# An antibody Fv against a DUF1653 domain-containing protein

The target is a DUF1653 domain-containing protein from Arcobacteraceae: MKEKNLKLYHEYTHYKNLMTYIPINYCKIQKDDIWIDAVIYEADDKSLYVRSTQEFIEKFNLKK

The starting Fv, numbered sequentially along each chain: VH: EVQLVESGGGLVQPGGSLRLSCAASGFTVDDYLMHWVRKAPGKGLEWVARIMPEGGTIRYADSVKGRFTISADTSKNTAYLQMNSLRAEDTAVYYCSRGGEYYPGIFAYWGQGTLVTVSS VL: DIQMTQSPSSLSASVGDRVTITCRASQDIDIFLAWYQEKPGKAPKLLIYSADSLESGVPSRFSGSRSGTDFTLTISSLQPEDFATYYCQQYLGTLPTFGQGTKVEIK

In silico complex, binder last:
């Protein structure tokens, strides 16, 4: 139950590299024939990345 | 019911300023991506700016960066577009739009627009 | 920036015709594409989101499809009220972009 409180279009800081990212869209990714909830997020250079919503919430902190 | 009402358009000289307002009802602007989109005569739709209120991000189209400022006043449930250093090519109908609940980047609801004319 | 290229820029059709409008993205945008209808003197209206999901209240004669970076809006049986300009719009990143529009004229 971690996907609520993800604030799309808000800045987050990655816990390790401290770079800024903006989550934009929810999606699904397939792993081993199982669809899991995921989020697309944008870096400062406009590169797009995806990871599970659970992992995003665990490794990124909402920027004050 | 969701409603958006734009105001503040008018005739202005090049180099002048206008402030557009978008009064919202049926939802709180705090929770939604708010956009401005314009349509110039004989041209298509062009996204101008967006704001995620309550500590969210702001973005502008390159054509307006440094001249336009988007803001929101959550106590008045209203979004604004401050337009400075206006040019003839800024002449357009300006629409306010609210993003979708699940997909903030779509233009789910629209106001009826306000006309801005920039002319000598 | 992600550019959206629509074709055709205009078309004429008769009531009852099947109409197809195409939009091509300059890069992969997955399903993050919406279609809008704009009638003269009125605000645009959302028709389709997520490439093929019909917005509530939109007639079922409208449908969307995707093949890679090519997206299609189809009107299965054109009605007199479908005279309008149609726009695609991508929302993959934080910078939305529109296609240039397709004007549909009813004969």
């Amino acid at each position: 139950m971690k996907e609520k409180n993800l604030k799309l279009y808000h800045e987050y800081t990655h816990y390790k590299n401290l770079m800024t990212y903006i989550p934009i869209n929810y999606c699904k990714i397939q792993k081993d024939d199982i669809w899991i909830d995921a989020v697309i997020y944008e870096a400062d250079d406009k590169s797009l990345y995806v990871r599970s919503t659970q992992e995003f919430i665990e490794k990124f902190n909402l920027k004050k | 019911e969701v409603q958006l009402v734009e105001s503040g358009g008018g005739l202005v000289q090049p180099g002048g300023s206008l402030r557009l307002s978008c009064a919202a009802s049926g939802f709180t602007v705090d929770d939604y991506l708010m956009h401005w989109v314009r349509k110039a005569p004989g041209k298509g739709l062009e996204w101008v700016a967006r704001i995620m209120p309550e500590g969210g991000t702001i973005r502008y189209a390159d054509s307006v960066k440094g001249r336009f400022t988007i803001s929101a006043d959550t106590s008045k449930n209203t979004a604004y577009l401050q337009m400075n250093s206006l040019r003839a090519e800024d002449t357009a109908v300006y629409y306010c739009s609210r993003g979708g609940e699940y997909y903030p980047g779509i233009f789910a609801y629209w106001g009826q627009g306000t006309l801005v004319t920039v002319s000598s | 920036d992600i550019q959206m290229t629509q074709s055709p820029s205009s078309l004429s059709a008769s009531v009852g015709d099947r109409v197809t409008i195409t939009c091509r993205a300059s890069q992969d945008i997955d399903i993050f594409l919406a279609w809008y209808q704009e009638k003269p003197g009125k605000a645009p209206k959302l028709l389709i989101y997520s490439a093929d999901s019909l917005e509530s209240g939109v007639p079922s004669r409208f449908s969307g499809s995707r093949s890679g970076t090519d997206f299609t809006l189809t009107i299965s049986s054109l009605q007199p009220e479908d005279f309008a300009t149609y726009y695609c719009q991508q929302y993959l990143g934080t910078l939305p972009t529109f296609g240039q529009g397709t004007k549909v004229e009813i004969k």

All structures and effects on binding described here are computational predictions, not measurements.

## CDR-L3, CDR-H3 and CDR-L1

The first variant puts isoleucine in place of VL Leu92, which packs against target Leu48 and hydrogen-bonds through its backbone to target Asn25. Predicted recognition of the target improves over the starting design. Isoleucine keeps both contacts, and nearby VL Thr94 now reaches target Ile22. Branching at the β-carbon may settle the loop against this hydrophobic patch. The variant becomes the parent, the design on which further edits are made.

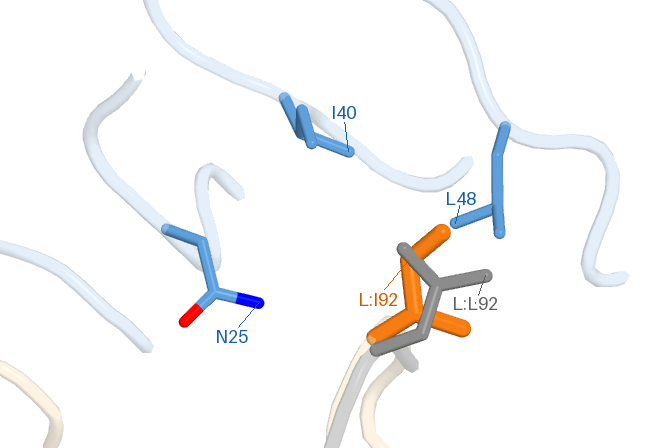
Isoleucine in place of VL Leu92 near target Asn25, Ile40 and Leu48, with the old side chain gray, the new one orange and target residues blue. These views use one predicted model apiece and draw its polar contacts as dashes; a bond that most other predictions lack is treated as absent in the text.

Phenylalanine next replaces VH Tyr103, which only grazes target Asn25. With this edit, the computed affinity stays about where it was. The new ring brushes target Asn25 and Tyr26, and the missing hydroxyl seems to matter little at so loose a contact. The parent is retained.

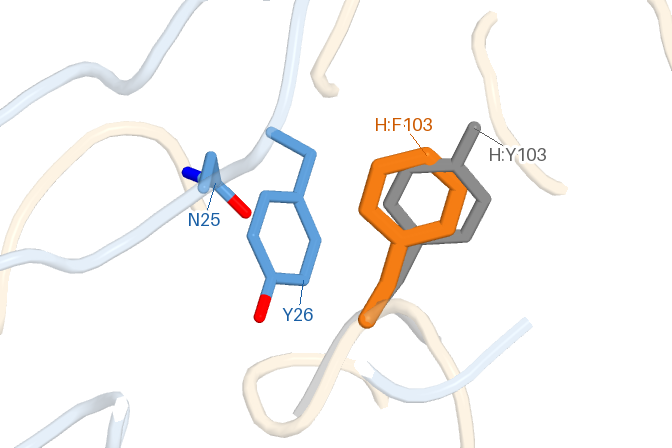
Phenylalanine in place of VH Tyr103, with target Asn25 and Tyr26.

VH Gly105 makes slight contact with target Tyr9. For tyrosine in its place, the prediction is much weaker binding. No reliable complex emerges, so there are no new contacts to inspect. The loop may lack room for a ring here, or need a backbone conformation that favors glycine. The edit is dropped.

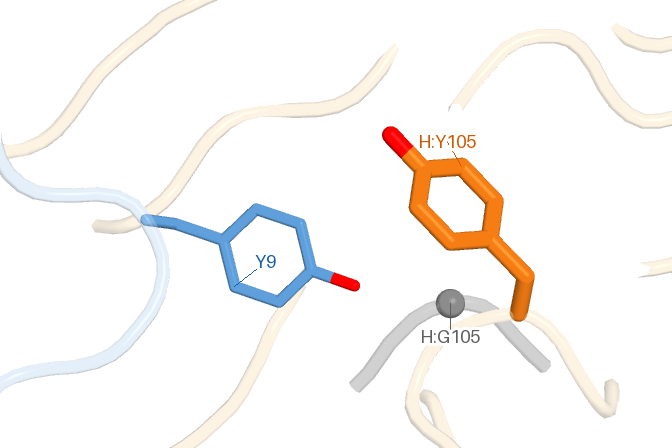
Tyrosine in place of VH Gly105, with target Tyr9.

A double variant has serine in place of VL Phe32, which packs against target Asn25 and Ile40, and threonine in place of VL Tyr91, whose backbone bonds to Asn25. Modelled with the target, it is seemingly a far weaker binder and is discarded. Neither new residue holds a stable contact. VL Ile92 loses its bond to Asn25, while VH Met52 and Pro104 leave target His10 and Leu8, respectively, although the VH Gly56 backbone gains a bond to His10. Removing two rings probably undermines the whole pose, but their shares cannot be separated.

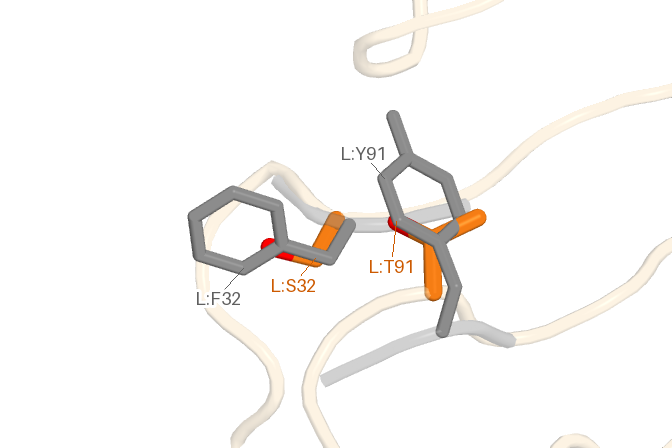
Serine and threonine in place of VL Phe32 and Tyr91, with the old binder laid onto the new pose and no target residue near enough to draw.

## CDR-H2 beside target Tyr9

Histidine takes the place of VH Arg50, which packs against target Tyr9. This variant is predicted to bind more tightly than the parent. Histidine still lies against Tyr9, and the only other change is that VH Thr57 loses contact with target Glu11. The contacts do not explain the gain, though a compact, largely neutral ring may suit this spot better than a long, charged chain. This variant is the new parent.

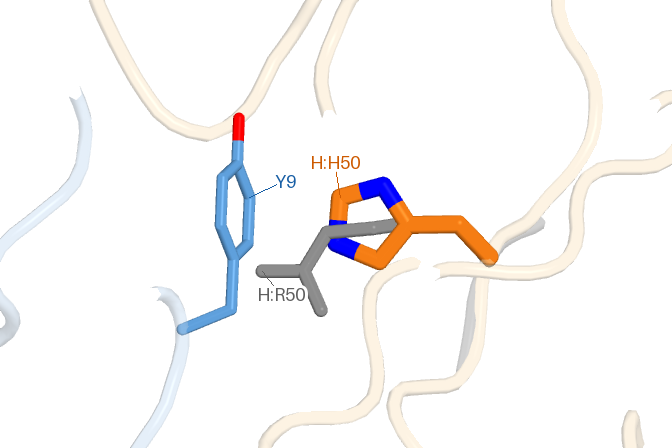
Histidine in place of VH Arg50, with target Tyr9.

Serine replaces VH Thr57, which packs against target Tyr9, His10 and Ile22 and bonds to the Tyr9 backbone through both its main chain and its side chain. Predicted recognition is about equal to the parent's. Serine keeps the main-chain bond and the Tyr9 packing but gives up the rest. Meanwhile VH Arg59 forms a salt bridge with target Glu42 and packs against target Lys46, perhaps offsetting the losses. Threonine stays.

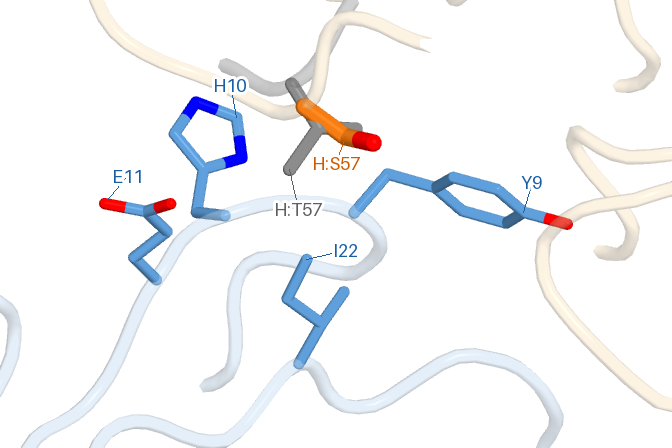
Serine in place of VH Thr57, with target Tyr9, His10, Glu11 and Ile22.

## The VL loops and the target's strands

With lysine in place of VL Phe32, the ring that rests on target Asn25 and Ile40, the expected affinity falls. Lysine still packs against Asn25 and adds a hydrogen bond to the backbone of target Tyr26, but no longer covers Ile40. A polar bond from a flexible chain is apparently poor payment for that hydrophobic contact. The parent keeps phenylalanine.

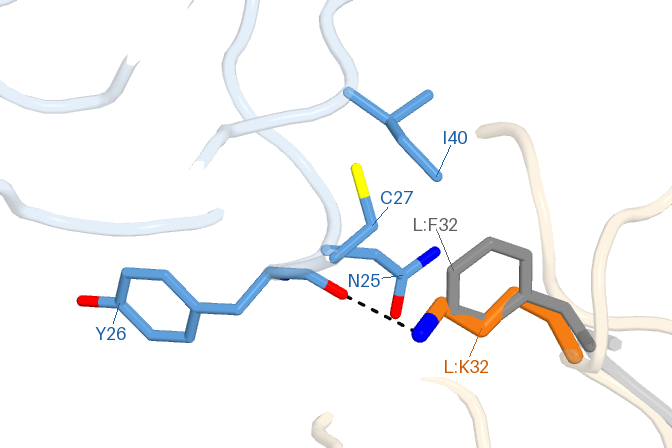
Lysine in place of VL Phe32, with target Asn25, Tyr26, Cys27 and Ile40.

VL Gly93 lightly touches target Tyr9, Ile24, Glu42 and Leu48. For aspartate in its place, the computed call is no real difference. Aspartate packs against Leu48 and the bridge from VH Arg59 to Glu42 appears again, while VL Leu95 loses contact with target Lys46. The position evidently has room for a short side chain, but the edit is not adopted.

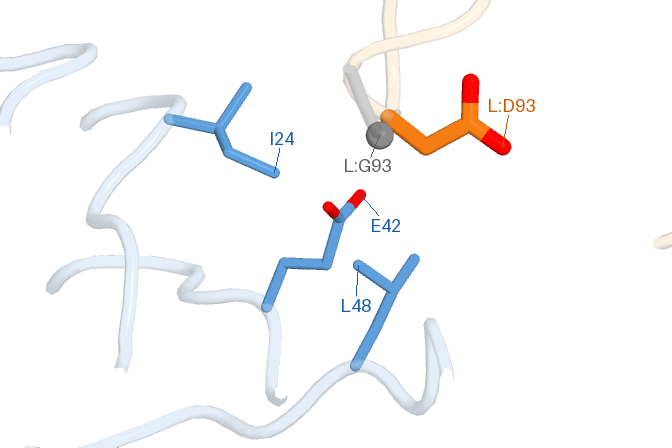
Aspartate in place of VL Gly93, with target Ile24, Glu42 and Leu48.

## CDR-H3 and target Tyr26

Two edits come together: histidine in place of VH Tyr102, which packs against target Tyr26, and arginine in place of VH Gly105, at the edge of target Tyr9. In the model, this variant is a far weaker binder, with no trustworthy pose, and it is abandoned. The earlier tyrosine at VH 105 makes bulk there a suspect, but histidine may also contribute.

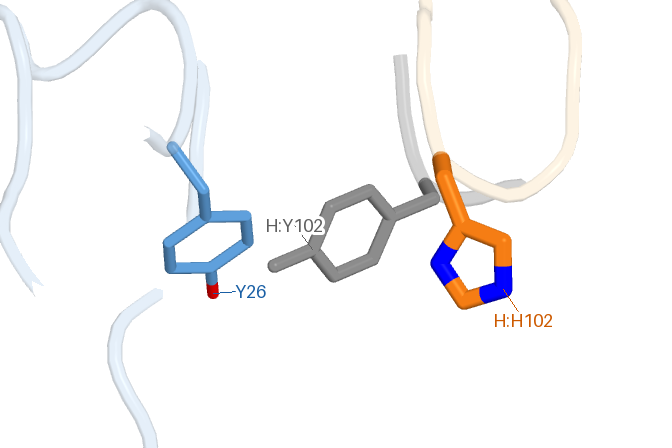
Histidine in place of VH Tyr102, with target Tyr26.

Phenylalanine alone then replaces VH Tyr102, the partner of target Tyr26. The variant is expected to bind about as tightly as the parent, which stands. The new ring only skims target Leu8 and Tyr26, suggesting that neither the hydroxyl nor close packing here is essential.

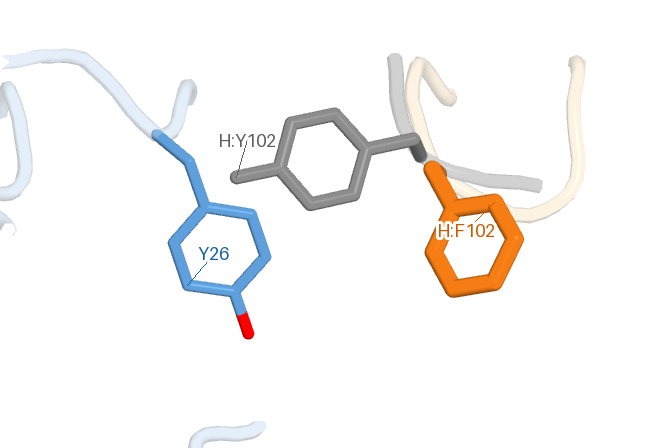
Phenylalanine in place of VH Tyr102, with target Tyr26.

## Side chains of CDR-L3 and CDR-H2

Valine takes the place of VL Ile92, which packs against target Leu48 and bonds through its backbone to target Asn25. Predicted recognition matches the parent's, and both contacts persist. Valine shares isoleucine's β-branch and leucine does not, so shape may count for more than size here. Isoleucine is kept.

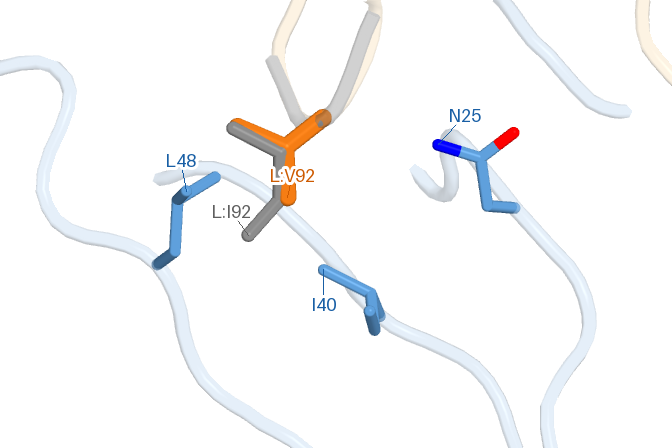
Valine in place of VL Ile92, with target Asn25, Ile40 and Leu48.

With leucine in place of VH Met52, which lies against target Tyr9 and His10, the modelled affinity is essentially unchanged. Leucine covers the same two residues, although VH Thr57 slips off His10. Either nonpolar chain seems able to shield these rings, and methionine remains.

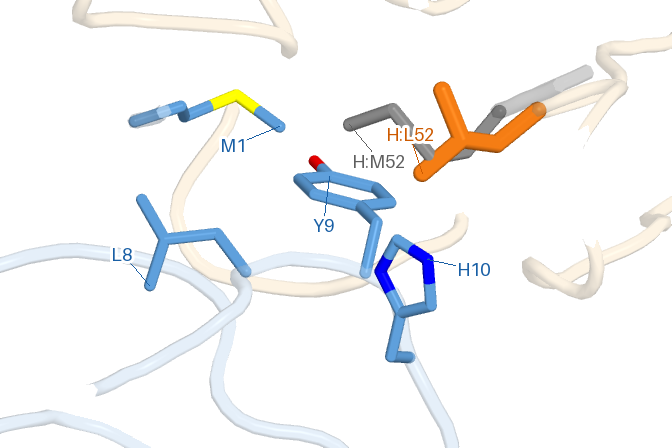
Leucine in place of VH Met52, with target Met1, Leu8, Tyr9 and His10.

Alanine replaces VH Thr57, with its two bonds to the target Tyr9 backbone and its packing on Tyr9, His10 and Ile22. The prediction is no appreciable difference. Only the main-chain bond survives, while VH Arg59 bridges to target Glu42 and the VL Gly93 backbone bonds to Tyr9. Together with the serine variant, this suggests that the threonine side chain is dispensable, perhaps because other contacts compensate. The parent is unchanged.

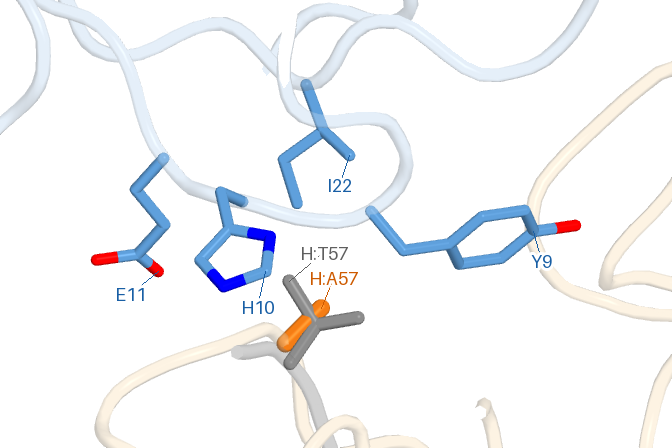
Alanine in place of VH Thr57, with target Tyr9, His10, Glu11 and Ile22.

Leucine in place of VH Pro53, which grazes target His10, is paired with threonine in place of VH Tyr103, which grazes target Asn25 and Tyr26. The modelled variant is seemingly no different as a binder and is not carried forward. The leucine backbone bonds to His10, threonine makes no lasting contact, and VH Thr57 stops packing on target Tyr9 and His10. Both positions look peripheral, though opposing effects could cancel.

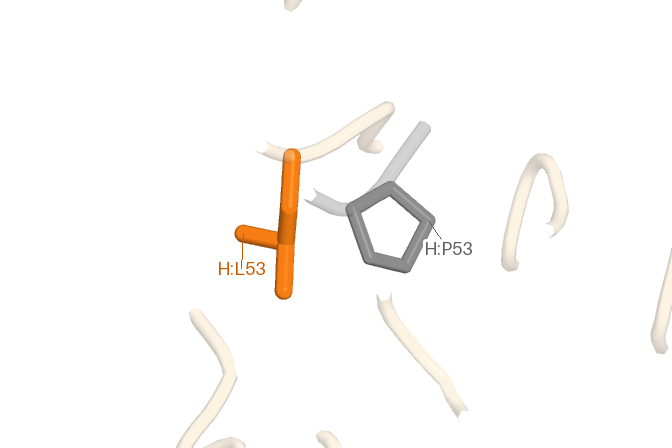
Leucine in place of VH Pro53, with no target residue near enough to draw.

## Around VL Gly93

Phenylalanine replaces VH Gly105, beside target Tyr9, and arginine replaces VL Gly93, which brushes target Tyr9, Ile24, Glu42 and Leu48. This variant is predicted to bind far less tightly than the parent and is rejected. No dependable pose is found. A large residue at VH 105 again accompanies the collapse, so the effect of the arginine itself is unknown.

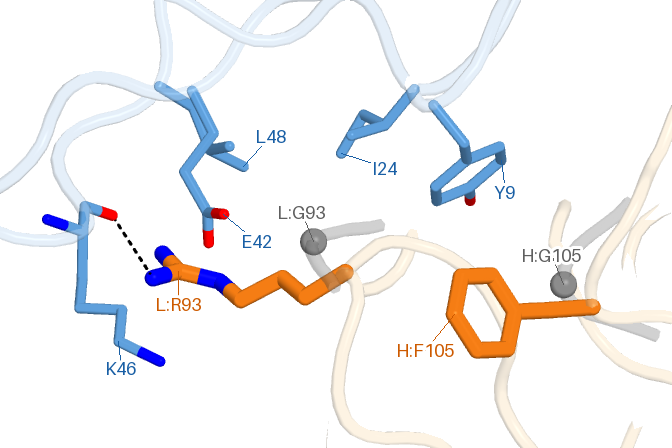
Arginine in place of VL Gly93 and phenylalanine in place of VH Gly105, with target Tyr9, Ile24, Glu42, Lys46 and Leu48.

Alanine in place of the same lightly touching VL Gly93 comes with leucine in place of VL Thr94. The threonine packs against target Tyr9, Ile24 and Glu42, bonding to Glu42 through both backbone and side chain. Predicted recognition improves over the parent, and both edits are kept. Alanine makes the same faint contacts as glycine. Leucine retains the backbone bond, forfeits the side-chain bond and packs against target Tyr9, Ile22 and Ile24.

Salt bridges form from VH Arg59 to target Glu11 and from VL Asp1 to target Lys46, and Arg59 no longer sits close to the like charge of Lys46. VL Ile92 loses its bond to target Asn25, and VL Leu95 leaves Lys46. Fuller hydrophobic cover, better charge pairing and a stiffer loop may all help, but neither edit can be credited alone.

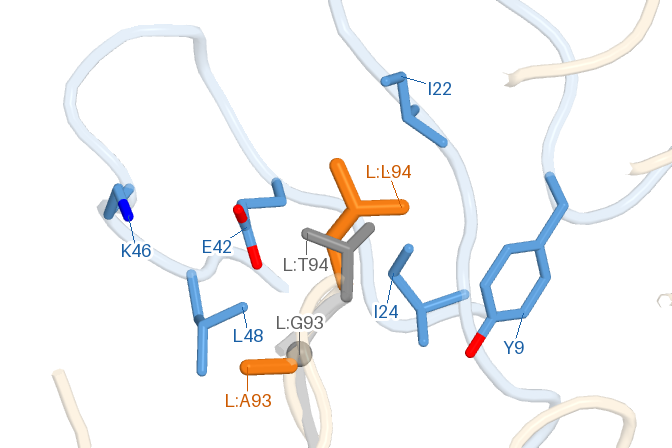
Leucine in place of VL Thr94 and alanine in place of VL Gly93, with target Tyr9, Ile22, Ile24, Glu42, Lys46 and Leu48.

## The whole interface

The best design carries VH His50 and VL Ile92, Ala93 and Leu94. Its interface is modelled with confidence, and its predicted binding is far better than that of the starting Fv.

Its sequence is: VH: EVQLVESGGGLVQPGGSLRLSCAASGFTVDDYLMHWVRKAPGKGLEWVAHIMPEGGTIRYADSVKGRFTISADTSKNTAYLQMNSLRAEDTAVYYCSRGGEYYPGIFAYWGQGTLVTVSS VL: DIQMTQSPSSLSASVGDRVTITCRASQDIDIFLAWYQEKPGKAPKLLIYSADSLESGVPSRFSGSRSGTDFTLTISSLQPEDFATYYCQQYIALLPTFGQGTKVEIK

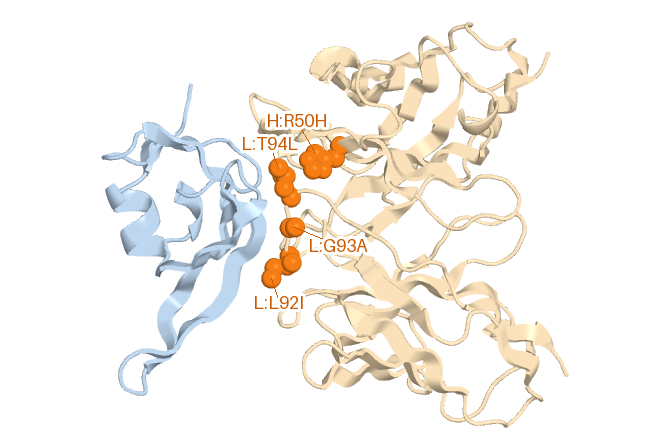
The final complex, with the target pale blue, the binder pale orange and side chains that differ from the start as orange spheres.

The predictions favor a binder that encloses target Tyr9, here with VH Leu33, His50, Met52 and Pro104 and VL Leu94. Histidine is preferred to arginine at VH 50, and methionine or leucine serves at VH 52. On the target's strands they favor hydrophobic cover: phenylalanine at VL 32 over Asn25 and Ile40, a β-branched residue at VL 92 over Leu48, and leucine at VL 94, tested only with Ala93, over Ile22 and Ile24.

Backbone hydrogen bonds tie this packing in place, from VH Thr57 and Glu54 to target Tyr9 and His10, and from VL Tyr91 and Leu94 to target Asn25 and Glu42. Salt bridges to target Glu11 and Lys46 accompany the best design, although one to Glu42 repeatedly brings no net gain. VH 57 accepts other small residues, and VH 102 and 103 accept phenylalanine. The predictions argue against lysine at VL 32, against shrinking the rings at VL 32 and 91 together, and above all against a large side chain in place of VH Gly105.